# A minibinder on the COQ10 START domain

The surface that this binder covered on its target, a coenzyme Q-binding protein COQ10 START domain-containing protein, was built from strands, loops and helical segments. Aromatic and aliphatic side chains made up much of it, with charged and polar groups among them.

Target sequence: MGRWLEHTVTTKVNASVDRVWKVWSNLEAMPRWMRWIESVNLIDDDPNLTNWTLAAQGFRFNWKARIIQRVEAQQLHWESIGGLPTKGTVRFYAESDNITSVKLTVSYQLPGALAPLMEDRILGGIVVKELQSNLNRFRDLVQTD

The binder was a 67-residue minibinder with three helices.

Starting sequence: DIEKKLIDFIEKLKELYEKTGGKKKDKIAKAIIGALIIFIEAEKQGNKDEEAIQAKFDEIYERVINN

A model of the two together, with the target as the first chain:
């Protein structure tokens, strides 16, 4: 029986919430800021079903995710299909006309034997660091010079 | 026990990660994610071949230290 782990990271983007939303919600462009993701492709004509490909030197892995909730300029929520249970939510908050806060929450379920290791410093620390780095890359990409 | 193989490998990579800086930390992080993916796929398929899993972990480790 597994245990759920959850991590939240945030960044502030010097751009309007509509612009931030437009960039993030174009999921097929995700490789531009999400390191390790080679591609995100819509499956058939279903805008809520995606195929993700992770590529690291010598390894490729595919998985599917379904968009569960899409609220324009406010939220995207997605969940994996098969494999390791994962969930993701990104929320957008208009701080002003030209400043948007982006809050990314990712959760996943691990075997109980692994959870104590991840609570301390292994996956938890690495996941948080990578999520924050990717979110900052998104910020930089959205912001013009 | 493939869970034990994963736990042992993650501990090994954690030690390396803590001693390493710069771009090598990125490679080690990718190795940890790769190991998790290998484990997830093995569980999805009901594959309990510990030697095959260990061989994949060894290959990942060699790529990390030999860059």
């Amino acid at each position: 029986m597994g245990r759920w782990l959850e991590h939240t990271v945030t960044t502030k983007v010097n751009a309007s919430v509509d612009r931030v939303w437009k960039v993030w919600s174009n999921l097929e462009a995700m490789p531009r800021w999400m390191r390790w993701i080679e591609s995100v492709n819509l499956i058939d004509d279903d805008p809520n079903l995606t195929n993700w490909t992770l590529a690291a030197q010598g390894f490729r892995f595919n998985w599917k995710a379904r968009i569960i909730q899409r609220v324009e300029a406010q939220q995207l929520h997605w969940e994996s299909i098969g494999g390791l249970p994962t969930k993701g939510t990104v929320r957008f908050y208009a701080e002003s006309d030209n400043i948007t806060s982006v809050k990314l929450t990712v959760s996943y379920q691990l075997p109980g034997a692994l959870a104590p290791l991840m609570e301390d410093r292994i996956l938890g620390g690495i996941v948080v660091k990578e999520l924050q780095s990717n979110l900052n890359r998104f910020r930089d990409l959205v912001q013009t010079d | 026990d493939i869970e034990k193989k994963l736990i042992d490998f993650i501990e090994k990579l954690k030690e390396l990660y803590e001693k390493t800086g710069g771009k090598k930390k990125d490679k080690i992080a990718k190795a940890i994610i790769g190991a998790l993916i290998i484990f997830i796929e093995a569980e999805k398929q009901g594959n309990k071949d510990e030697e095959a899993i260990q061989a994949k972990f060894d290959e990942i480790y060699e790529r990390v230290i030999n860059n």

All structures and binding effects described here were computed, and none was measured.

In the starting model, binder helix 1 lay along the target from L114 to I126. Helix 2 ran from the target loop bearing R35 and W36 to the strand residues L54, F59 and F61, while helix 3 met target Q57 and F59. Each mutant carried a swap in the binder and was compared with the running best, initially the starting design.

## Around the target's loops and helical face

R63K, in helix 3, left predicted binding about the same. The arginine had donated a hydrogen bond to the backbone of target Q57, whereas the shorter lysine kept the positive charge but found no lasting partner. That bond apparently contributed little in this setting, and the swap was not kept.

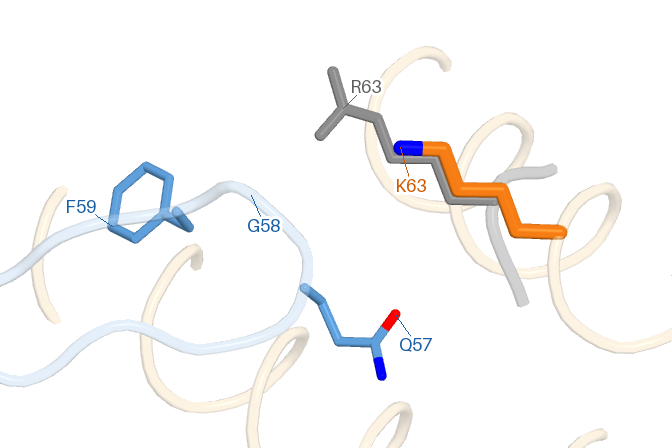
R63K beside target Q57, G58 and F59, with the old side chain in gray, the new one in orange and target residues in blue. Each close-up shows one of several predicted models, with close polar atoms joined by dashes; the text goes by what most predictions agree on, which may be fewer bonds.

The helix 2 swap I32L also made no appreciable difference to the modelled interaction. Isoleucine had rested against target L123, and leucine met I126 instead, one helical turn along. Moving the side chain's branch point seemed to trade one hydrophobic contact for a similar one, so I32 stayed.

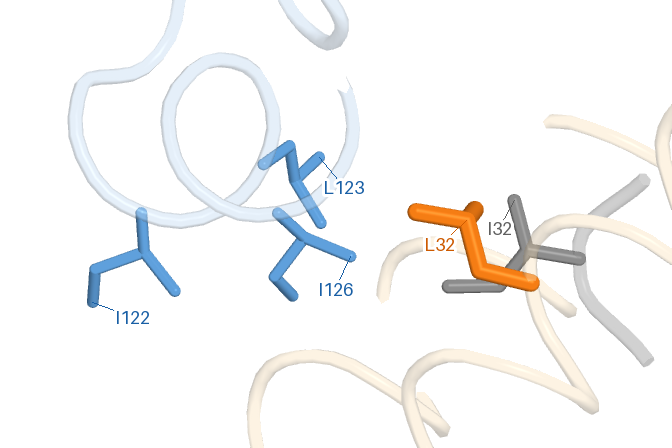
I32L with target I122, L123 and I126.

With E3M, near the start of helix 1, the mutant was predicted to bind about as well as the starting design. Glutamate had only grazed target A113, while methionine lay against both A113 and L114. Binder I7 lost its contact with target L117, however, which may have offset the added packing. The starting design remained the running best.

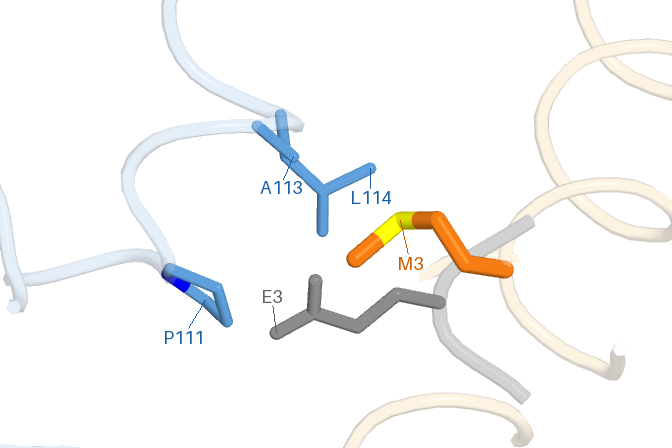
E3M near target P111, A113 and L114.

## The target's R35, W36 and Q57

K30D, in helix 2, brought a large predicted gain. Lysine had leaned on target W36, placing a positive charge in the neighbourhood of target R35. Aspartate formed a salt bridge with R35 and a hydrogen bond to W36, and binder D26 gained a backbone hydrogen bond to R35.

A carboxylate can pair with arginine's guanidinium group and also accept a hydrogen bond from tryptophan's ring NH, so a better chemical match to this loop was the likely cause. The gain came despite binder E11 moving close to the similarly charged target D120. K30D was carried forward as the running best.

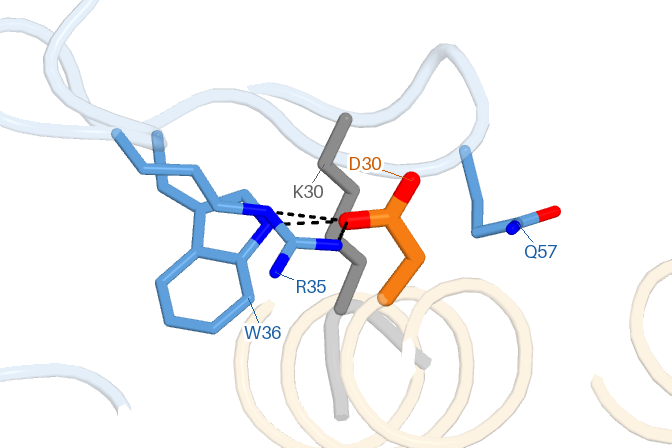
K30D with target R35, W36 and Q57.

I60S, in helix 3, was predicted to impair binding and was dropped. Isoleucine had covered target Q57 and F59. Serine hydrogen-bonded to Q57 but no longer reached the F59 ring, and binder R63 lost a hydrogen bond to Q57. A small hydroxyl group was probably poor compensation for nonpolar contact with an aromatic ring.

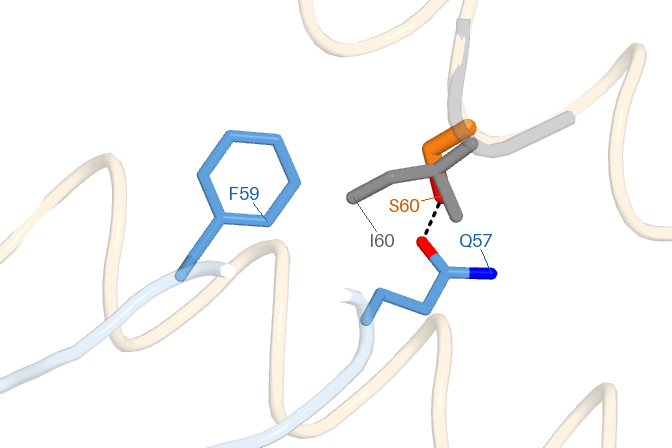
I60S beside target Q57 and F59.

## From target I122 to W36

E18M, in helix 1, produced neither a predicted gain nor a loss and was not retained. Both side chains touched target I122. Glutamate has methylene groups beneath its charged tip, and these may already have supplied what contact this position could usefully make.

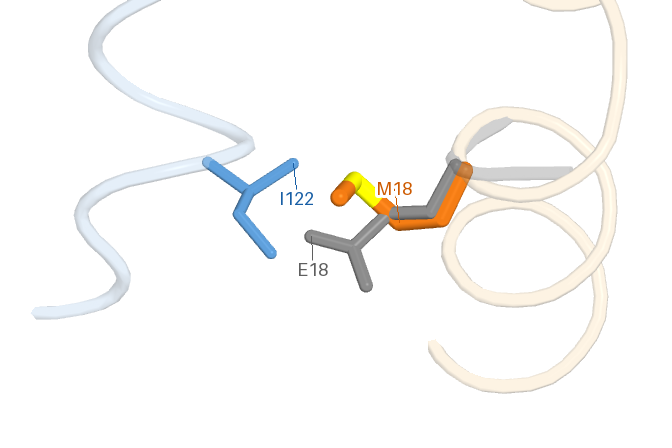
E18M next to target I122.

The modelled interaction held steady with A29L in helix 2. Alanine had touched target W36, and the larger leucine kept that contact while extending to target I126 and E130. There was evidently room for more bulk, but the contacts did not explain why filling it brought no benefit. A29 stayed.

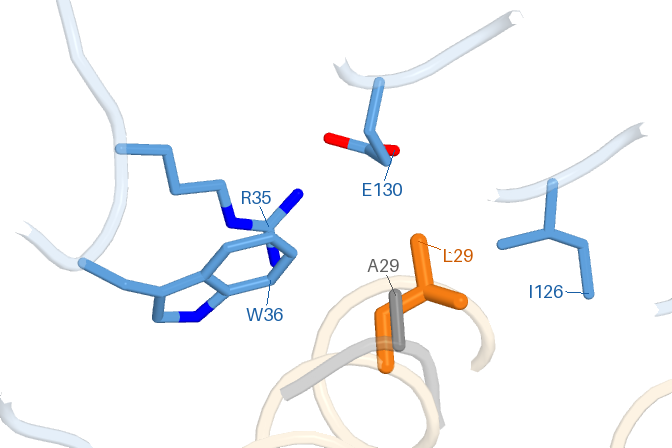
A29L among target R35, W36, I126 and E130.

One turn along, I33V had no clear effect on predicted binding. Valine, a carbon smaller but still branched and nonpolar, sat against target W36 and A56 just as isoleucine had. The site appeared to tolerate a small loss of volume, and the running best still carried only K30D.

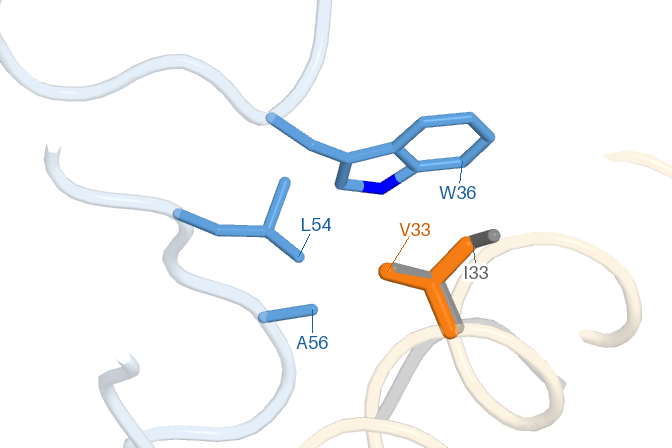
I33V with target W36, L54 and A56.

## Along binder helix 2

E41L made the modelled interaction far weaker and was discarded. Glutamate had only brushed target R60 and F61, whereas leucine settled onto F61. Elsewhere, binder I10 lost target L123, binder I37 lost target A56, and the backbone hydrogen bond between binder D26 and target R35 disappeared. New contacts formed too, including a salt bridge from D26 to target K129.

This mixed picture did not readily explain so large a loss. One possibility was that the glutamate's charge had complemented target R60 even without a steady salt bridge.

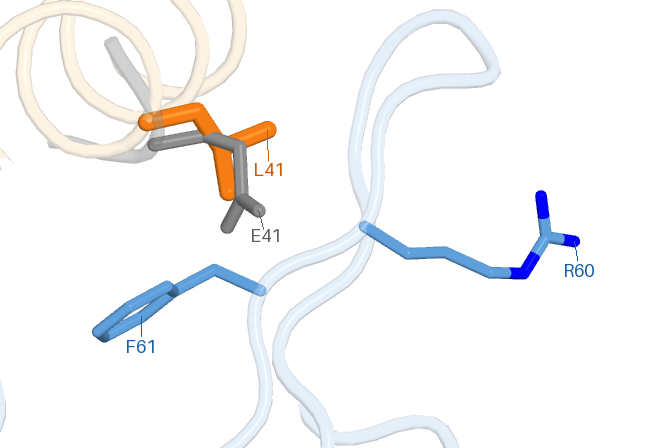
E41L beside target R60 and F61.

The I32F mutant was predicted to bind much like the running best and was not kept. In this background, isoleucine made only glancing contact with target L123 and I126, while the phenylalanine ring reached target M118. Together with I32L, this suggested that the position accepted hydrophobic side chains of several shapes.

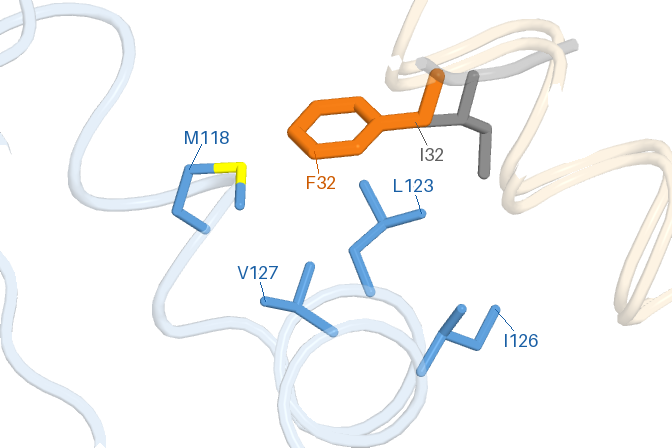
I32F with target M118, L123, I126 and V127.

A31S gave a predicted loss, so alanine stayed. It had scarcely reached target Q57, to which serine formed a hydrogen bond. Meanwhile binder R63 lost a hydrogen bond to Q57, binder A29 left target W36, and binder D26 lost its backbone bond to target R35. The hydroxyl may have competed for Q57 and shifted the helix, costing more than its own bond supplied.

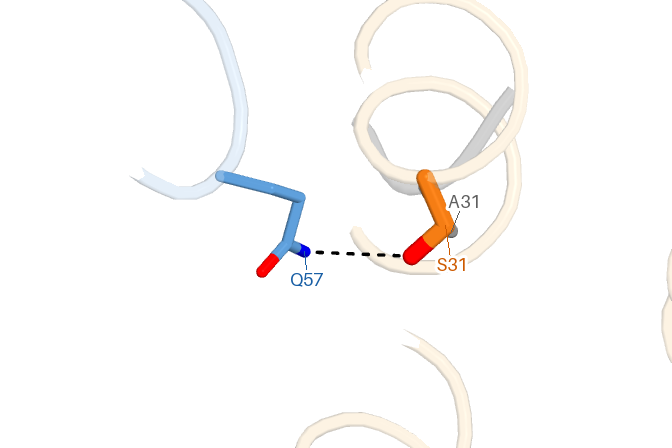
A31S next to target Q57.

## The target's strands

With I40L, the binder was predicted to bind more tightly. Isoleucine at this helix 2 position had contacted target F61, and leucine spanned both F61 and L84. Binder K44 also came to rest on F61 and hydrogen-bonded to the backbone of target N62. Leucine has the same size as isoleucine but branches farther from the backbone, which plausibly suited this patch and let the helix seat better. K30D+I40L became the running best.

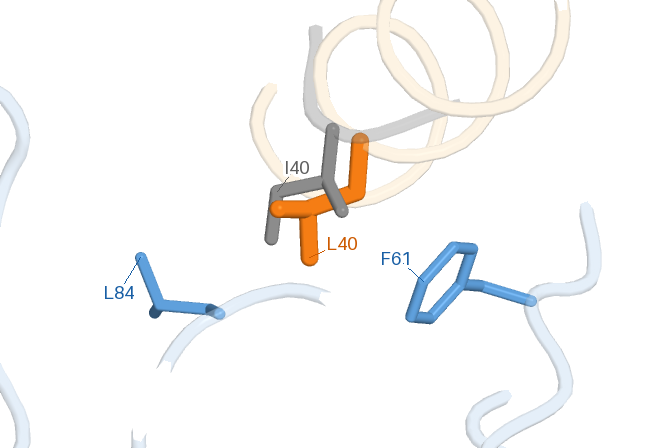
I40L with target F61 and L84.

I37E, also in helix 2, caused a large predicted loss and was rejected. Isoleucine had lain across target L54, A55, A56, F59 and R60. Glutamate kept all these neighbours, added F61 and hydrogen-bonded to the backbone of A55 and A56. The likely problem was burial of a charge: stripping water from a carboxylate is costly, and backbone hydrogen bonds in a largely nonpolar patch may not repay that cost.

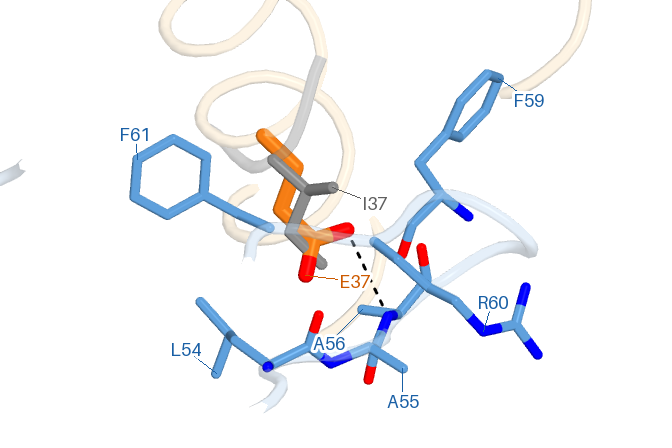
I37E among target L54, A55, A56, F59, R60 and F61.

## Binder positions near target I122, Q57 and W36

Reversing a charge with E18K left the modelled interaction essentially unchanged. Lysine lay against target I122, as glutamate and methionine had. Long side chains appeared interchangeable here whether negative, neutral or positive, and E18 was retained.

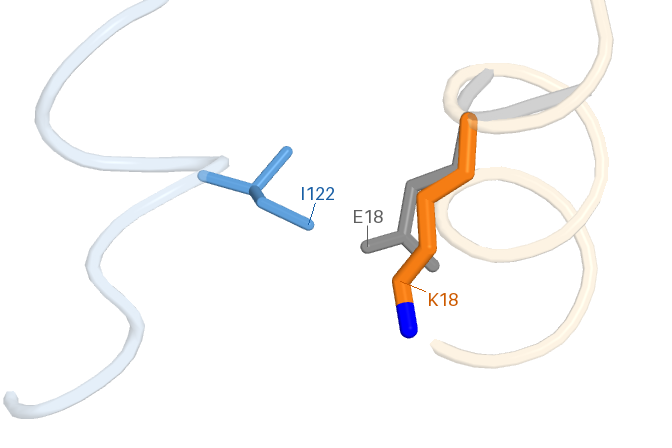
E18K beside target I122.

K27N, early in helix 2, was predicted neither to improve nor to impair binding. Lysine had made only marginal contact with target Q57, and asparagine had no persistent partner on the target. The position seemed peripheral, and the running best stood.

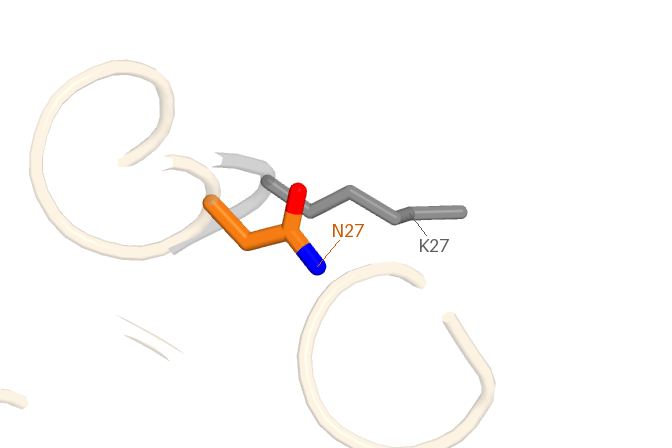
K27N, with no target residue close enough to be drawn.

The I33N mutant was predicted to bind far more weakly and was not carried forward. Asparagine still touched target W36 and A56, as isoleucine had, but the backbone hydrogen bond between binder D26 and target R35 was lost. Since valine had been tolerated, polarity was a likelier cause than reduced size: the amide sat against nonpolar surface without gaining a hydrogen bond to the target.

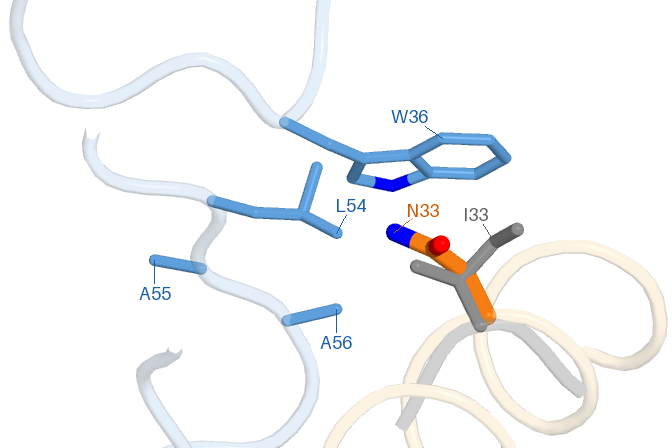
I33N with target W36, L54, A55 and A56.

## The whole interface

The best design overall was K30D+I40L, which was predicted to bind far better than the start and had a confidently modelled interface.

Final sequence: DIEKKLIDFIEKLKELYEKTGGKKKDKIADAIIGALIIFLEAEKQGNKDEEAIQAKFDEIYERVINN

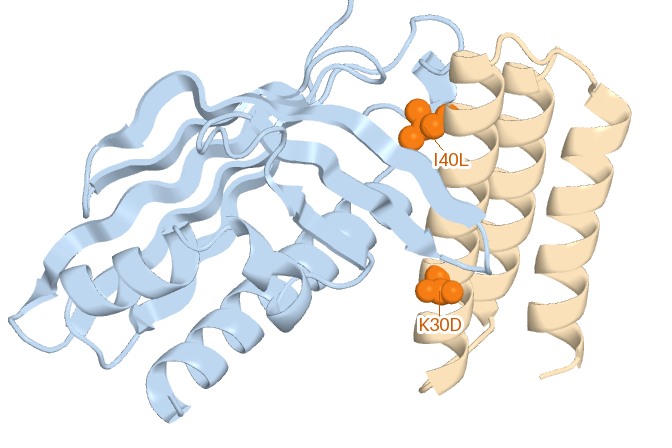
The final complex, with the target in pale blue, the binder in pale orange and the side chains changed by K30D+I40L as orange spheres.

The predictions favored a binder whose helix 2 matched two kinds of surface. Facing target R35 and W36, they preferred aspartate to lysine at position 30. From target W36 across the strands, they preferred nonpolar side chains: isoleucine or valine at binder position 33, isoleucine at 37, and leucine at 40 against target F61 and L84. On helix 3, isoleucine at 60 was favored over serine for covering target F59.

Helix 1 laid binder L6, I7 and I10 along the patch formed by target L114, L117 and L123, and paired binder K14 with target D120, although none of these positions was varied. Binder positions 3, 18, 27, 29, 32 and 63 tolerated the swaps tried without a predicted benefit.

The swaps to avoid, according to the predictions, were those putting polar or charged groups at binder positions 33, 37 and 60, serine in place of A31, or leucine in place of E41. Several of these added a hydrogen bond or a nonpolar contact and still fared worse. The models favored side chains whose charge, polarity and shape suited their surroundings over those that simply touched more of the target.